Q: The target is a bacterial DUF1934 domain-containing protein, with this sequence: MARKVKLTMVDKGELGHIYPQTVVYNVGKRNYLLAEDEEGNYLIKPVYENGTLGENIVSKKFGCYYDIIQAAYDDVTATTYICAVSLAGKTMEVYATTTLGLVSRFEFDYVIDDRKTFNFFFIEGRLYVYQGGEDANGKYTVTSIRVTEE

The starting binder is a nanobody: EVQLVESGGGVVQPGGSLRLSCAASGFTISKYDMYWYRQAAGIERELIAAISHDDDTQYVDSVKGRFTISRDNSENTMYLQMNSLRAEDTGLYYCARSPFGFDGAPGPEYFASWGQGTLVTVSS

Predicted starting complex, target first:
Amino acid sequence: MARKVKLTMVDKGELGHIYPQTVVYNVGKRNYLLAEDEEGNYLIKPVYENGTLGENIVSKKFGCYYDIIQAAYDDVTATTYICAVSLAGKTMEVYATTTLGLVSRFEFDYVIDDRKTFNFFFIEGRLYVYQGGEDANGKYTVTSIRVTEE
Amino acid sequence: EVQLVESGGGVVQPGGSLRLSCAASGFTISKYDMYWYRQAAGIERELIAAISHDDDTQYVDSVKGRFTISRDNSENTMYLQMNSLRAEDTGLYYCARSPFGFDGAPGPEYFASWGQGTLVTVSS
Repeated sequence: MARKVKLTMVDKGELGHIYPQTVVYNVGKRNYLLAEDEEGNYLIKPVYENGTLGENIVSKKFGCYYDIIQAAYDDVTATTYICAVSLAGKTMEVYATTTLGLVSRFEFDYVIDDRKTFNFFFIEGRLYVYQGGEDANGKYTVTSIRVTEE
Repeated sequence: EVQLVESGGGVVQPGGSLRLSCAASGFTISKYDMYWYRQAAGIERELIAAISHDDDTQYVDSVKGRFTISRDNSENTMYLQMNSLRAEDTGLYYCARSPFGFDGAPGPEYFASWGQGTLVTVSS
């Protein structure tokens, strides 16, 4: 019995610029593409139910270029977060998302120098980041990120 | 006990102005992102304005240039100045606080604690 995968192109186009960092995220049932260029300028486009991209709803600039941008979903708050890492800046930022774009922002100066891989995830409303290196021994850490008073 | 109380709604003619207030208690508004939502009859609540803890503001296109979100940290109160009001601005207006907290505490209160809202009616 043969297995098949059907591929259908539903959209194509040009962004007019190079965007090395892209991520798709949702706010409720609405989907969005965030794309960052090499200078830290970013755009956000809606992604429609048929998979096509709409016009930009956001065109803004981050404080720096982020080498890694990921989406992490927190089911406790029903909120998708955009989690970004700048290797050169040795900083991380986390933004809450809304239908208007990126709203809430926390910045952390916590990047281990020899780490190049990062993954953000929520467990029970708590945010964690995996940081892995490119060394032969595969060194890694997992860090809990918490907002406290003060 | 986090509480948000909306006020300042009323009946106004098209082109008129209103200022809505959102009095906060149980937390310091300067530490959070704050939001205004509106709900017209038969429609889901729509986020229309946001102000970040860094005072950056965002608006949905239909209100940009007409509405201004602001806050007074000394009064722990957020405002929505609404100018050039239109019929489509009619609805219940609600304020909300960001769900911001990575401390592991379930915090549905900012999603589950919608108040009564304040009614804005724009009619000729």

Where do they meet?

A: The site consists of strands and loops, including the target's Thr98 to Phe106 stretch, Lys60, Thr77, Tyr81 and Val147. Numbering is sequential along each chain, with no antibody scheme. Nothing here is measured; structures and binding effects are all computed.

Q: The first step mutates the binder's tyrosine 110 to arginine, in the CDR3 loop, where the ring rests against target Thr77. Is the variant predicted to bind more strongly than the start?

A: No, far more weakly. It has no reliable pose from which to read contacts. A flexible, charged chain may be a poor substitute for the ring in this setting.

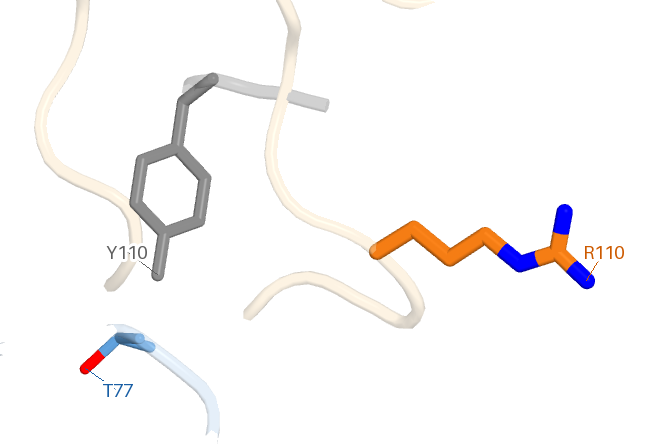
Tyrosine 110 to arginine near target Thr77, with the old side chain gray, the new one orange and target residues blue. Only one of the repeated predictions is pictured each time, with dashes for its possible hydrogen bonds; a bond that most other predictions lack is treated as absent in the text.

Q: Next is glutamine 58 to aspartate, in CDR2. The glutamine touches target Leu100 and hydrogen-bonds to the Leu102 backbone. Should this bind worse than the start?

A: Yes, it should bind much worse, and its placement is uncertain. Aspartate probably cannot keep that hydrogen bond, and it brings charge to a greasy patch.

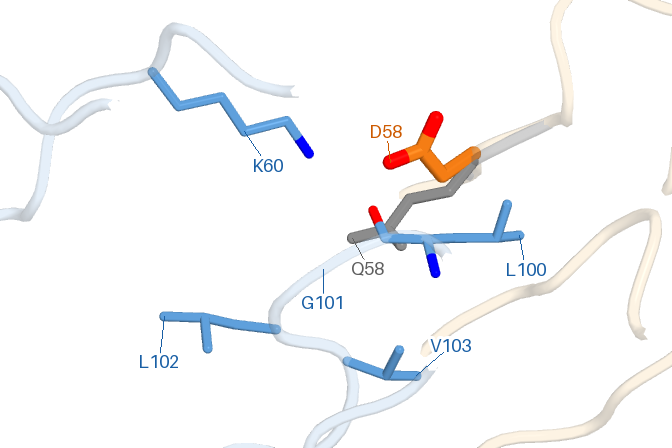
Glutamine 58 to aspartate, with target Lys60 and Leu100 to Val103.

Q: In CDR1, Tyr35 lies against target Thr98 and Val103. Does tyrosine 35 to arginine strengthen or weaken the modelled complex?

A: It weakens it greatly, leaving no clear pose. That uncharged surface plausibly suits a flat ring better than a positive group.

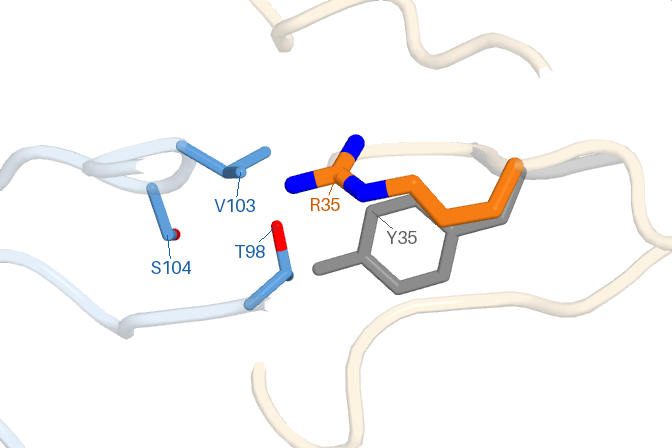
Tyrosine 35 to arginine, with target Thr98, Val103 and Ser104.

Q: Phe102 in CDR3 nestles among target Tyr81, Val94, Phe106, Phe122, Leu127, Ile145 and Val147. Does phenylalanine 102 to alanine give a stronger or weaker predicted binder?

A: Far weaker, with no dependable placement. A methyl group presumably leaves this hydrophobic pocket mostly empty.

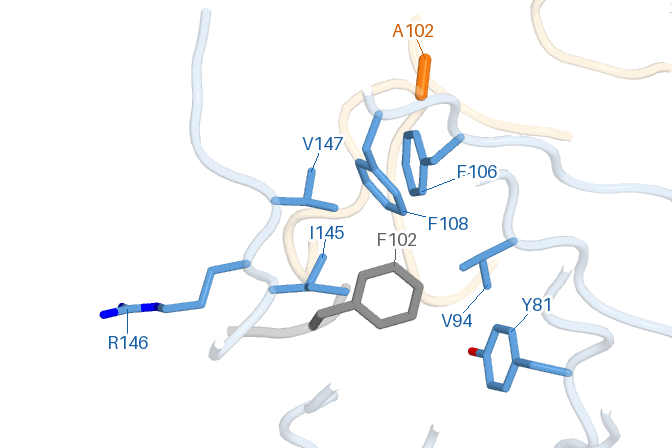
Phenylalanine 102 to alanine, with target Tyr81, Val94, Phe106 and Val147.

Q: One step combines tyrosine 59 to arginine, phenylalanine 102 to serine and tyrosine 110 to arginine. Tyr59, in CDR2, grazes target Leu100, while the others meet the pocket and target Thr77. Say whether this raises predicted binding.

A: It doesn't; it lowers it sharply, and the pose is unresolved. Losing the pocket's ring could be enough, but the three effects cannot be separated.

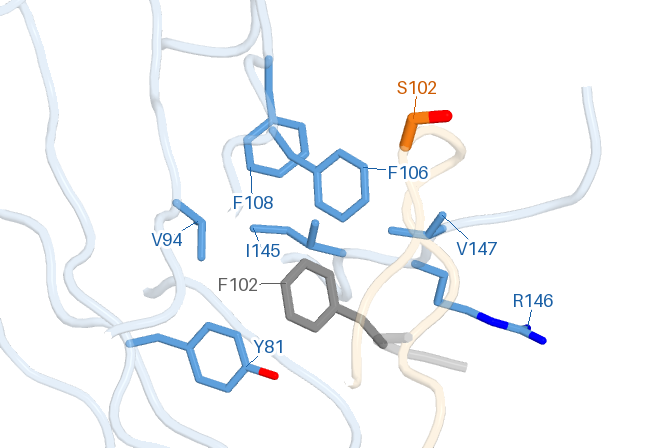
Phenylalanine 102 to serine, with target Tyr81, Val94, Phe106 and Val147.

Q: Asp33 in CDR1 touches target Val103 and Ser104, hydrogen-bonding to the serine's side chain and backbone. Is aspartate 33 to tyrosine a predicted improvement?

A: No, it's a large setback, with no trustworthy pose. The bulky ring probably cannot reproduce those close polar contacts.

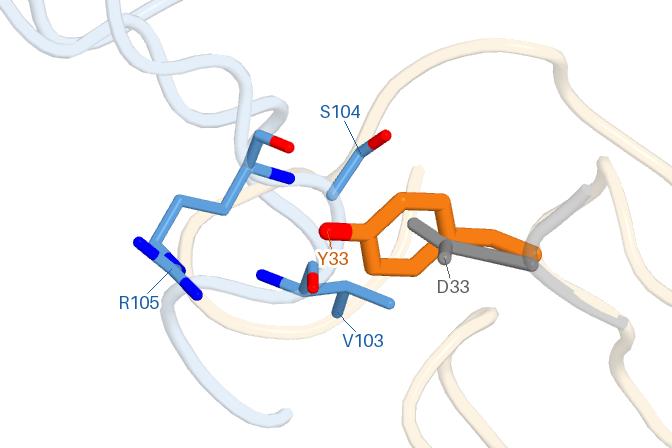
Aspartate 33 to tyrosine, with target Val103, Ser104 and Arg105.

Q: Asp56 in CDR2 forms a salt bridge with target Lys60. Is the aspartate 56 to leucine variant expected to bind more strongly?

A: No, far more weakly, and it finds no settled position. Leucine cannot pair with the lysine's charge, which likely explains the loss.

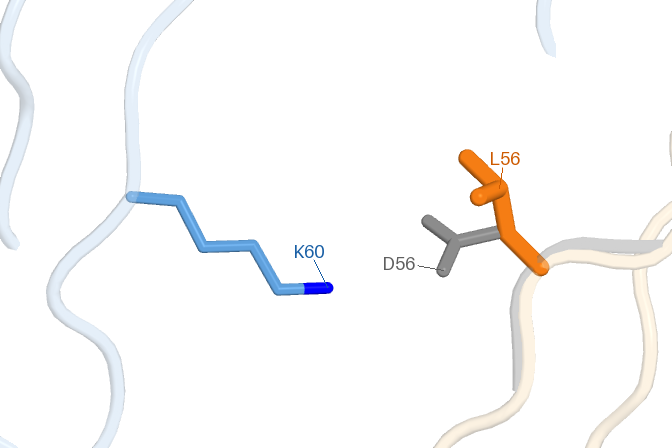
Aspartate 56 to leucine, with target Lys60.

Q: Now glutamine 58 to leucine, serine 98 to glutamate and tyrosine 110 to arginine come together. Gln58 meets target Leu100 and Leu102, CDR3's Ser98 has no steady contact, and Tyr110 meets target Thr77. Should this bind worse than the start?

A: No, it should bind better, and all three mutations enter the working design. Leu58 lies against target Leu100, Gly101 and Val103, and Glu98 brushes target Ser104. Arg110 touches target Thr77 and hydrogen-bonds to the Asp75 backbone, while the binder's Phe102 loses target Ile145. Leucine plausibly suits its nonpolar neighbours, though this step alone cannot assign credit. Arg110, unfavorable by itself, is tolerated in this company.

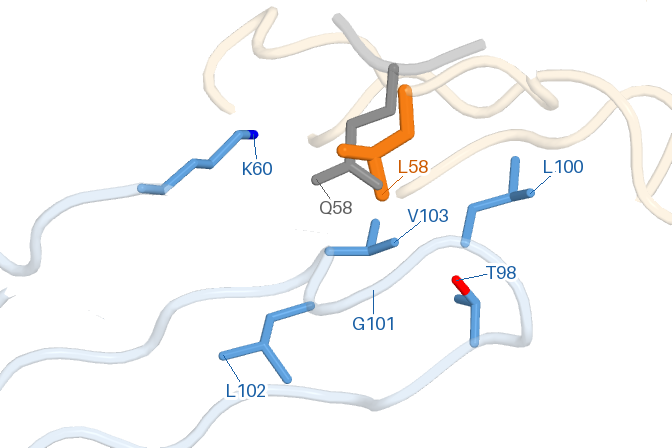
Glutamine 58 to leucine, with target Leu100, Gly101, Leu102 and Val103.

Q: The binder's Phe102 still contacts the rest of its pocket. Does phenylalanine 102 to glutamate strengthen or weaken the working design's computed complex?

A: It weakens it severely, and no convincing pose emerges. As with alanine and serine, the likely problem is lost hydrophobic bulk, here compounded by charge.

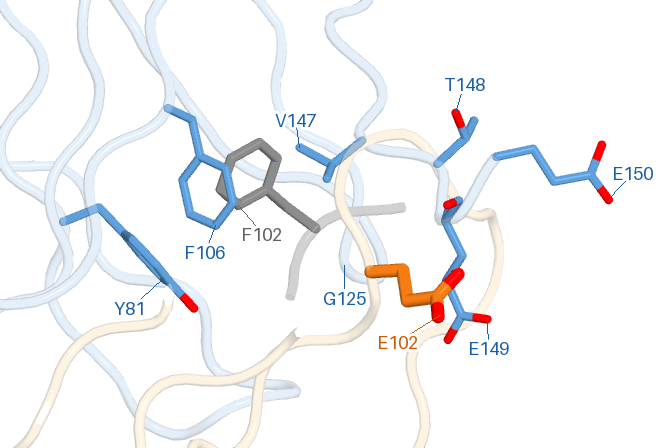
Phenylalanine 102 to glutamate, with target Tyr81, Phe106, Val147 and Glu149.

Q: Ala50 in CDR2 only just reaches target Val103. Does alanine 50 to glycine make predicted binding stronger or weaker?

A: Much weaker, with the placement in doubt. So light a contact hardly explains that; glycine may loosen the binder's backbone.

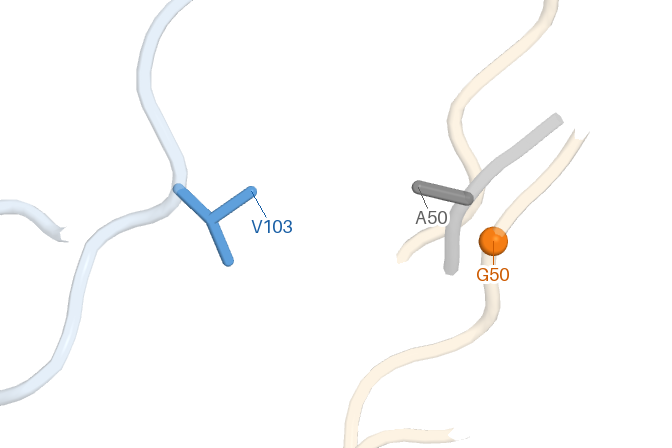
Alanine 50 to glycine, with target Val103.

Q: The binder's Tyr35 now rests on target Thr98. Say whether tyrosine 35 to tryptophan raises modelled binding.

A: It doesn't; it lowers it steeply, leaving no reliable pose. Since arginine also fares badly, the position may need tyrosine's particular size and shape.

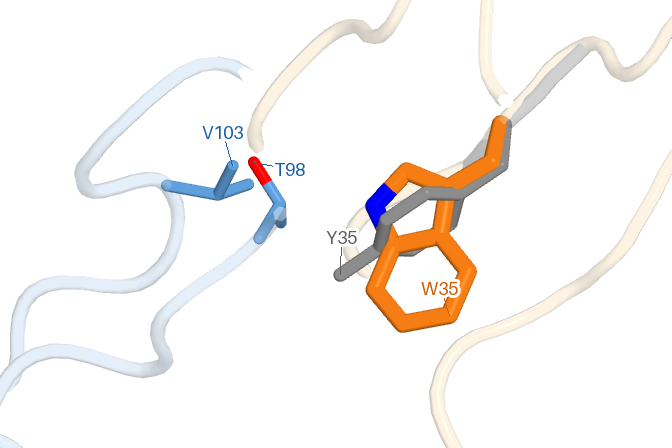
Tyrosine 35 to tryptophan, with target Thr98 and Val103.

Q: Leucine 58 to glutamine restores the original residue where the leucine touches target Leu100, Gly101 and Val103. Is that a predicted improvement?

A: No, it's a long way backward, and the pose becomes uncertain. This isolates Leu58 as important alongside the binder's Glu98 and Arg110, probably through hydrophobic contact.

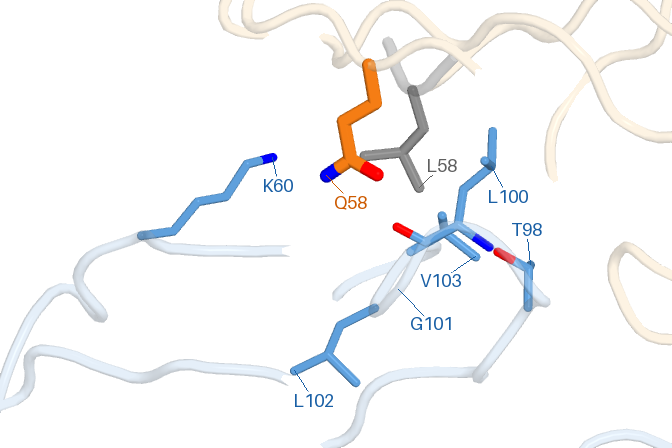
Leucine 58 to glutamine, with target Leu100, Gly101, Leu102 and Val103.

Q: Pro99 in CDR3 sits against target Thr77. Is the proline 99 to glycine variant a stronger predicted binder?

A: Yes, stronger, so it becomes the working design. Gly99 has no steady contact, but the binder shifts. Its Tyr35 gains contact with target Val103 and a hydrogen bond to Ser104, and its Thr57 backbone bonds to target Lys60. Its Asp33 and His53 stop packing against target Ser104, and Asp33 loses its bond to that side chain. Glycine's flexibility may let the loop settle differently.

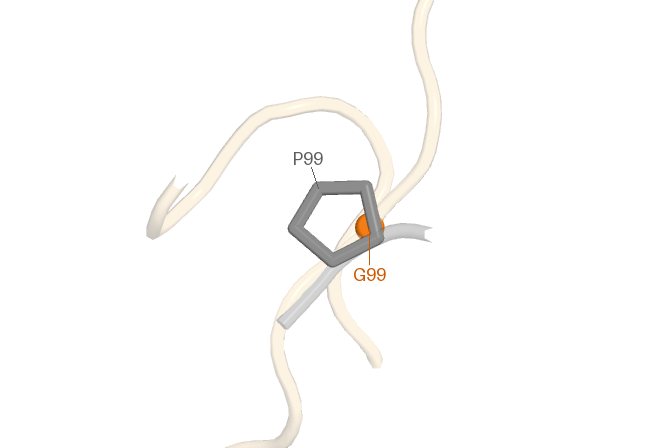
Proline 99 to glycine, with no target residue near enough to draw.

Q: Pro108, also in CDR3, lies on target Thr98 and Val103. Should proline 108 to glutamine bind worse than the working design?

A: Yes, it should bind worse. In a shifted pose, Gln108 merely skims target Thr77. The binder's Glu98 gains a salt bridge to target Arg105, but its Asp33 and Tyr35 lose hydrogen bonds to target Ser104. The compact proline probably supplies both packing and loop shape.

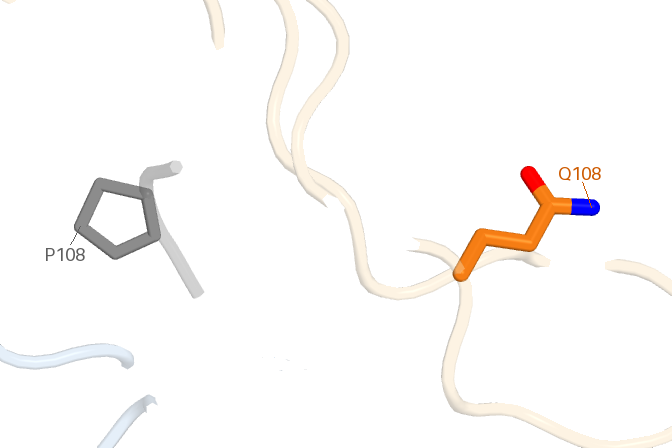
Proline 108 to glutamine, with no target residue within drawing range.

Q: Arg97 in CDR3 makes a salt bridge with target Glu149. Does arginine 97 to asparagine strengthen or weaken the predicted complex?

A: It weakens it greatly. Asn97 holds no steady contact, and the binder moves. Its Asp33 gains a salt bridge to target Arg105, but its Asp56 loses the one to target Lys60. Short, neutral asparagine apparently cannot replace the charged anchor.

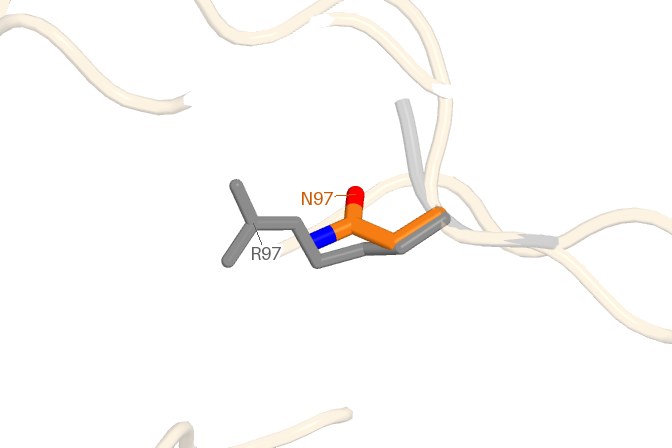
Arginine 97 to asparagine, with no target residue close enough to show.

Q: Pro106 in CDR3 lightly touches target Ser104 and Val147. Say whether proline 106 to serine raises computed binding.

A: It doesn't; it lowers it a great deal. The pose changes, with Ser106 grazing target Val76. The binder's Tyr35 loses target Val103 and Ser104, and its Leu58 loses target Lys60. This proline's rigidity may matter more than its contacts.

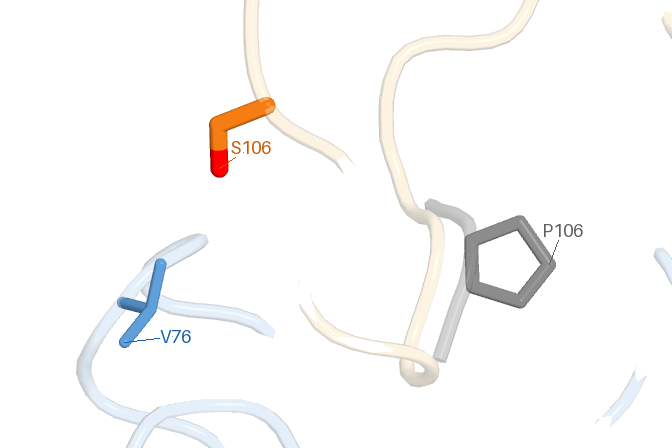
Proline 106 to serine, with target Val76.

Q: Tyr32 in CDR1 makes glancing contact with target Glu149. Is tyrosine 32 to histidine an expected improvement?

A: No, it's a setback. His32 has no steady contact and the binder shifts. Its Asp33 pairs with target Arg105, but both Asp33 and Tyr35 lose hydrogen bonds to target Ser104. Histidine may be too short to reach the glutamate.

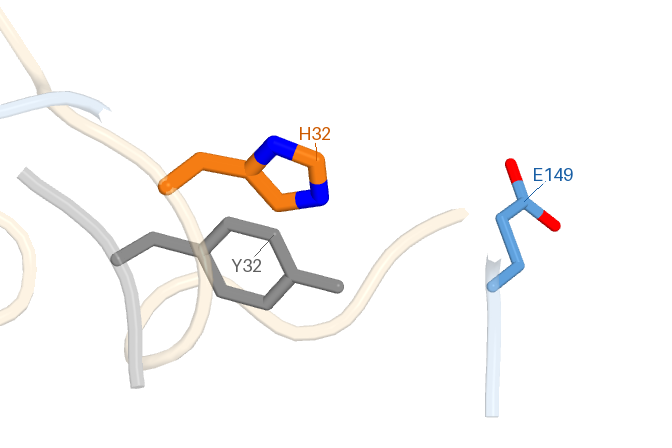
Tyrosine 32 to histidine, with target Glu149.

Q: His53 in CDR2 now only brushes target Arg105. Is the histidine 53 to aspartate variant predicted to bind more strongly?

A: Yes, more strongly, and the mutation is kept. Asp53 has no steady partner, so contacts don't explain the gain. Longer-range attraction to the arginine is one possibility.

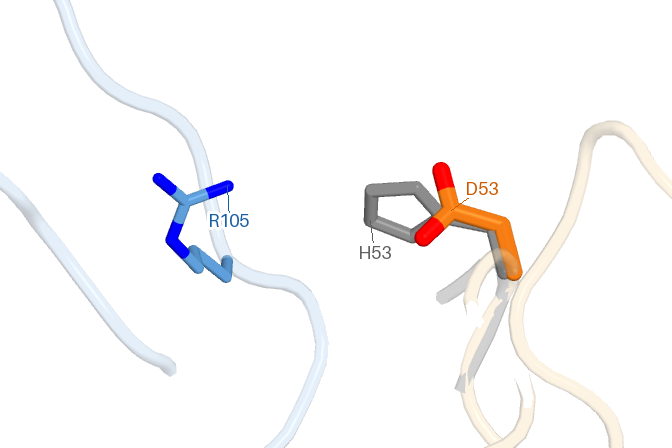
Histidine 53 to aspartate, with target Arg105.

Q: Which design comes out best overall?

A: The one carrying histidine 53 to aspartate, glutamine 58 to leucine, serine 98 to glutamate, proline 99 to glycine and tyrosine 110 to arginine. It is predicted to bind far better than the start, with a confidently modelled interface.

Its sequence is: EVQLVESGGGVVQPGGSLRLSCAASGFTISKYDMYWYRQAAGIERELIAAISDDDDTLYVDSVKGRFTISRDNSENTMYLQMNSLRAEDTGLYYCAREGFGFDGAPGPERFASWGQGTLVTVSS

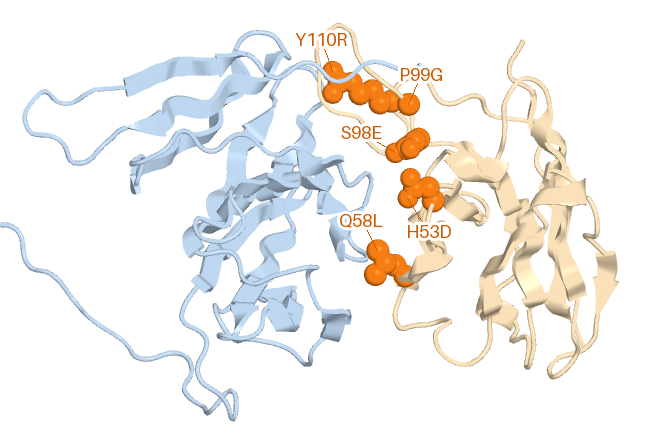
The final complex, with the target pale blue, the binder pale orange and side chains that differ from the start as orange spheres.

Q: What does this target want from a binder?

A: The predictions favor nonpolar cover for the target's Leu100 region, from the binder's Leu58 and its framework Leu47 and Val60. They favor tyrosine at binder position 35, against target Val103, and hydrogen bonds to target Ser104 from the binder's Asp33, Tyr35 and Glu98.

Around these, they favor matched charges: binder Asp56 with target Lys60, binder Arg110 with target Asp74, and binder Arg97 with target Glu149, which also accepts a hydrogen bond from binder Tyr32. Aspartate is preferred to histidine at binder position 53.

In CDR3, they favor glycine at 99 but proline at 106 and 108. In the final pose, the binder's Ala105 and Pro106 meet target Tyr81 and Phe106. The binder's Phe102 is no longer among the steady contacts, yet every replacement in the earlier poses fares badly, so keeping it is the cautious choice.

The predictions argue against polar residues at binder position 58, a bulky ring at 33, arginine or tryptophan at 35, glycine at 50, histidine at 32, and removing the charge at 56 or 97.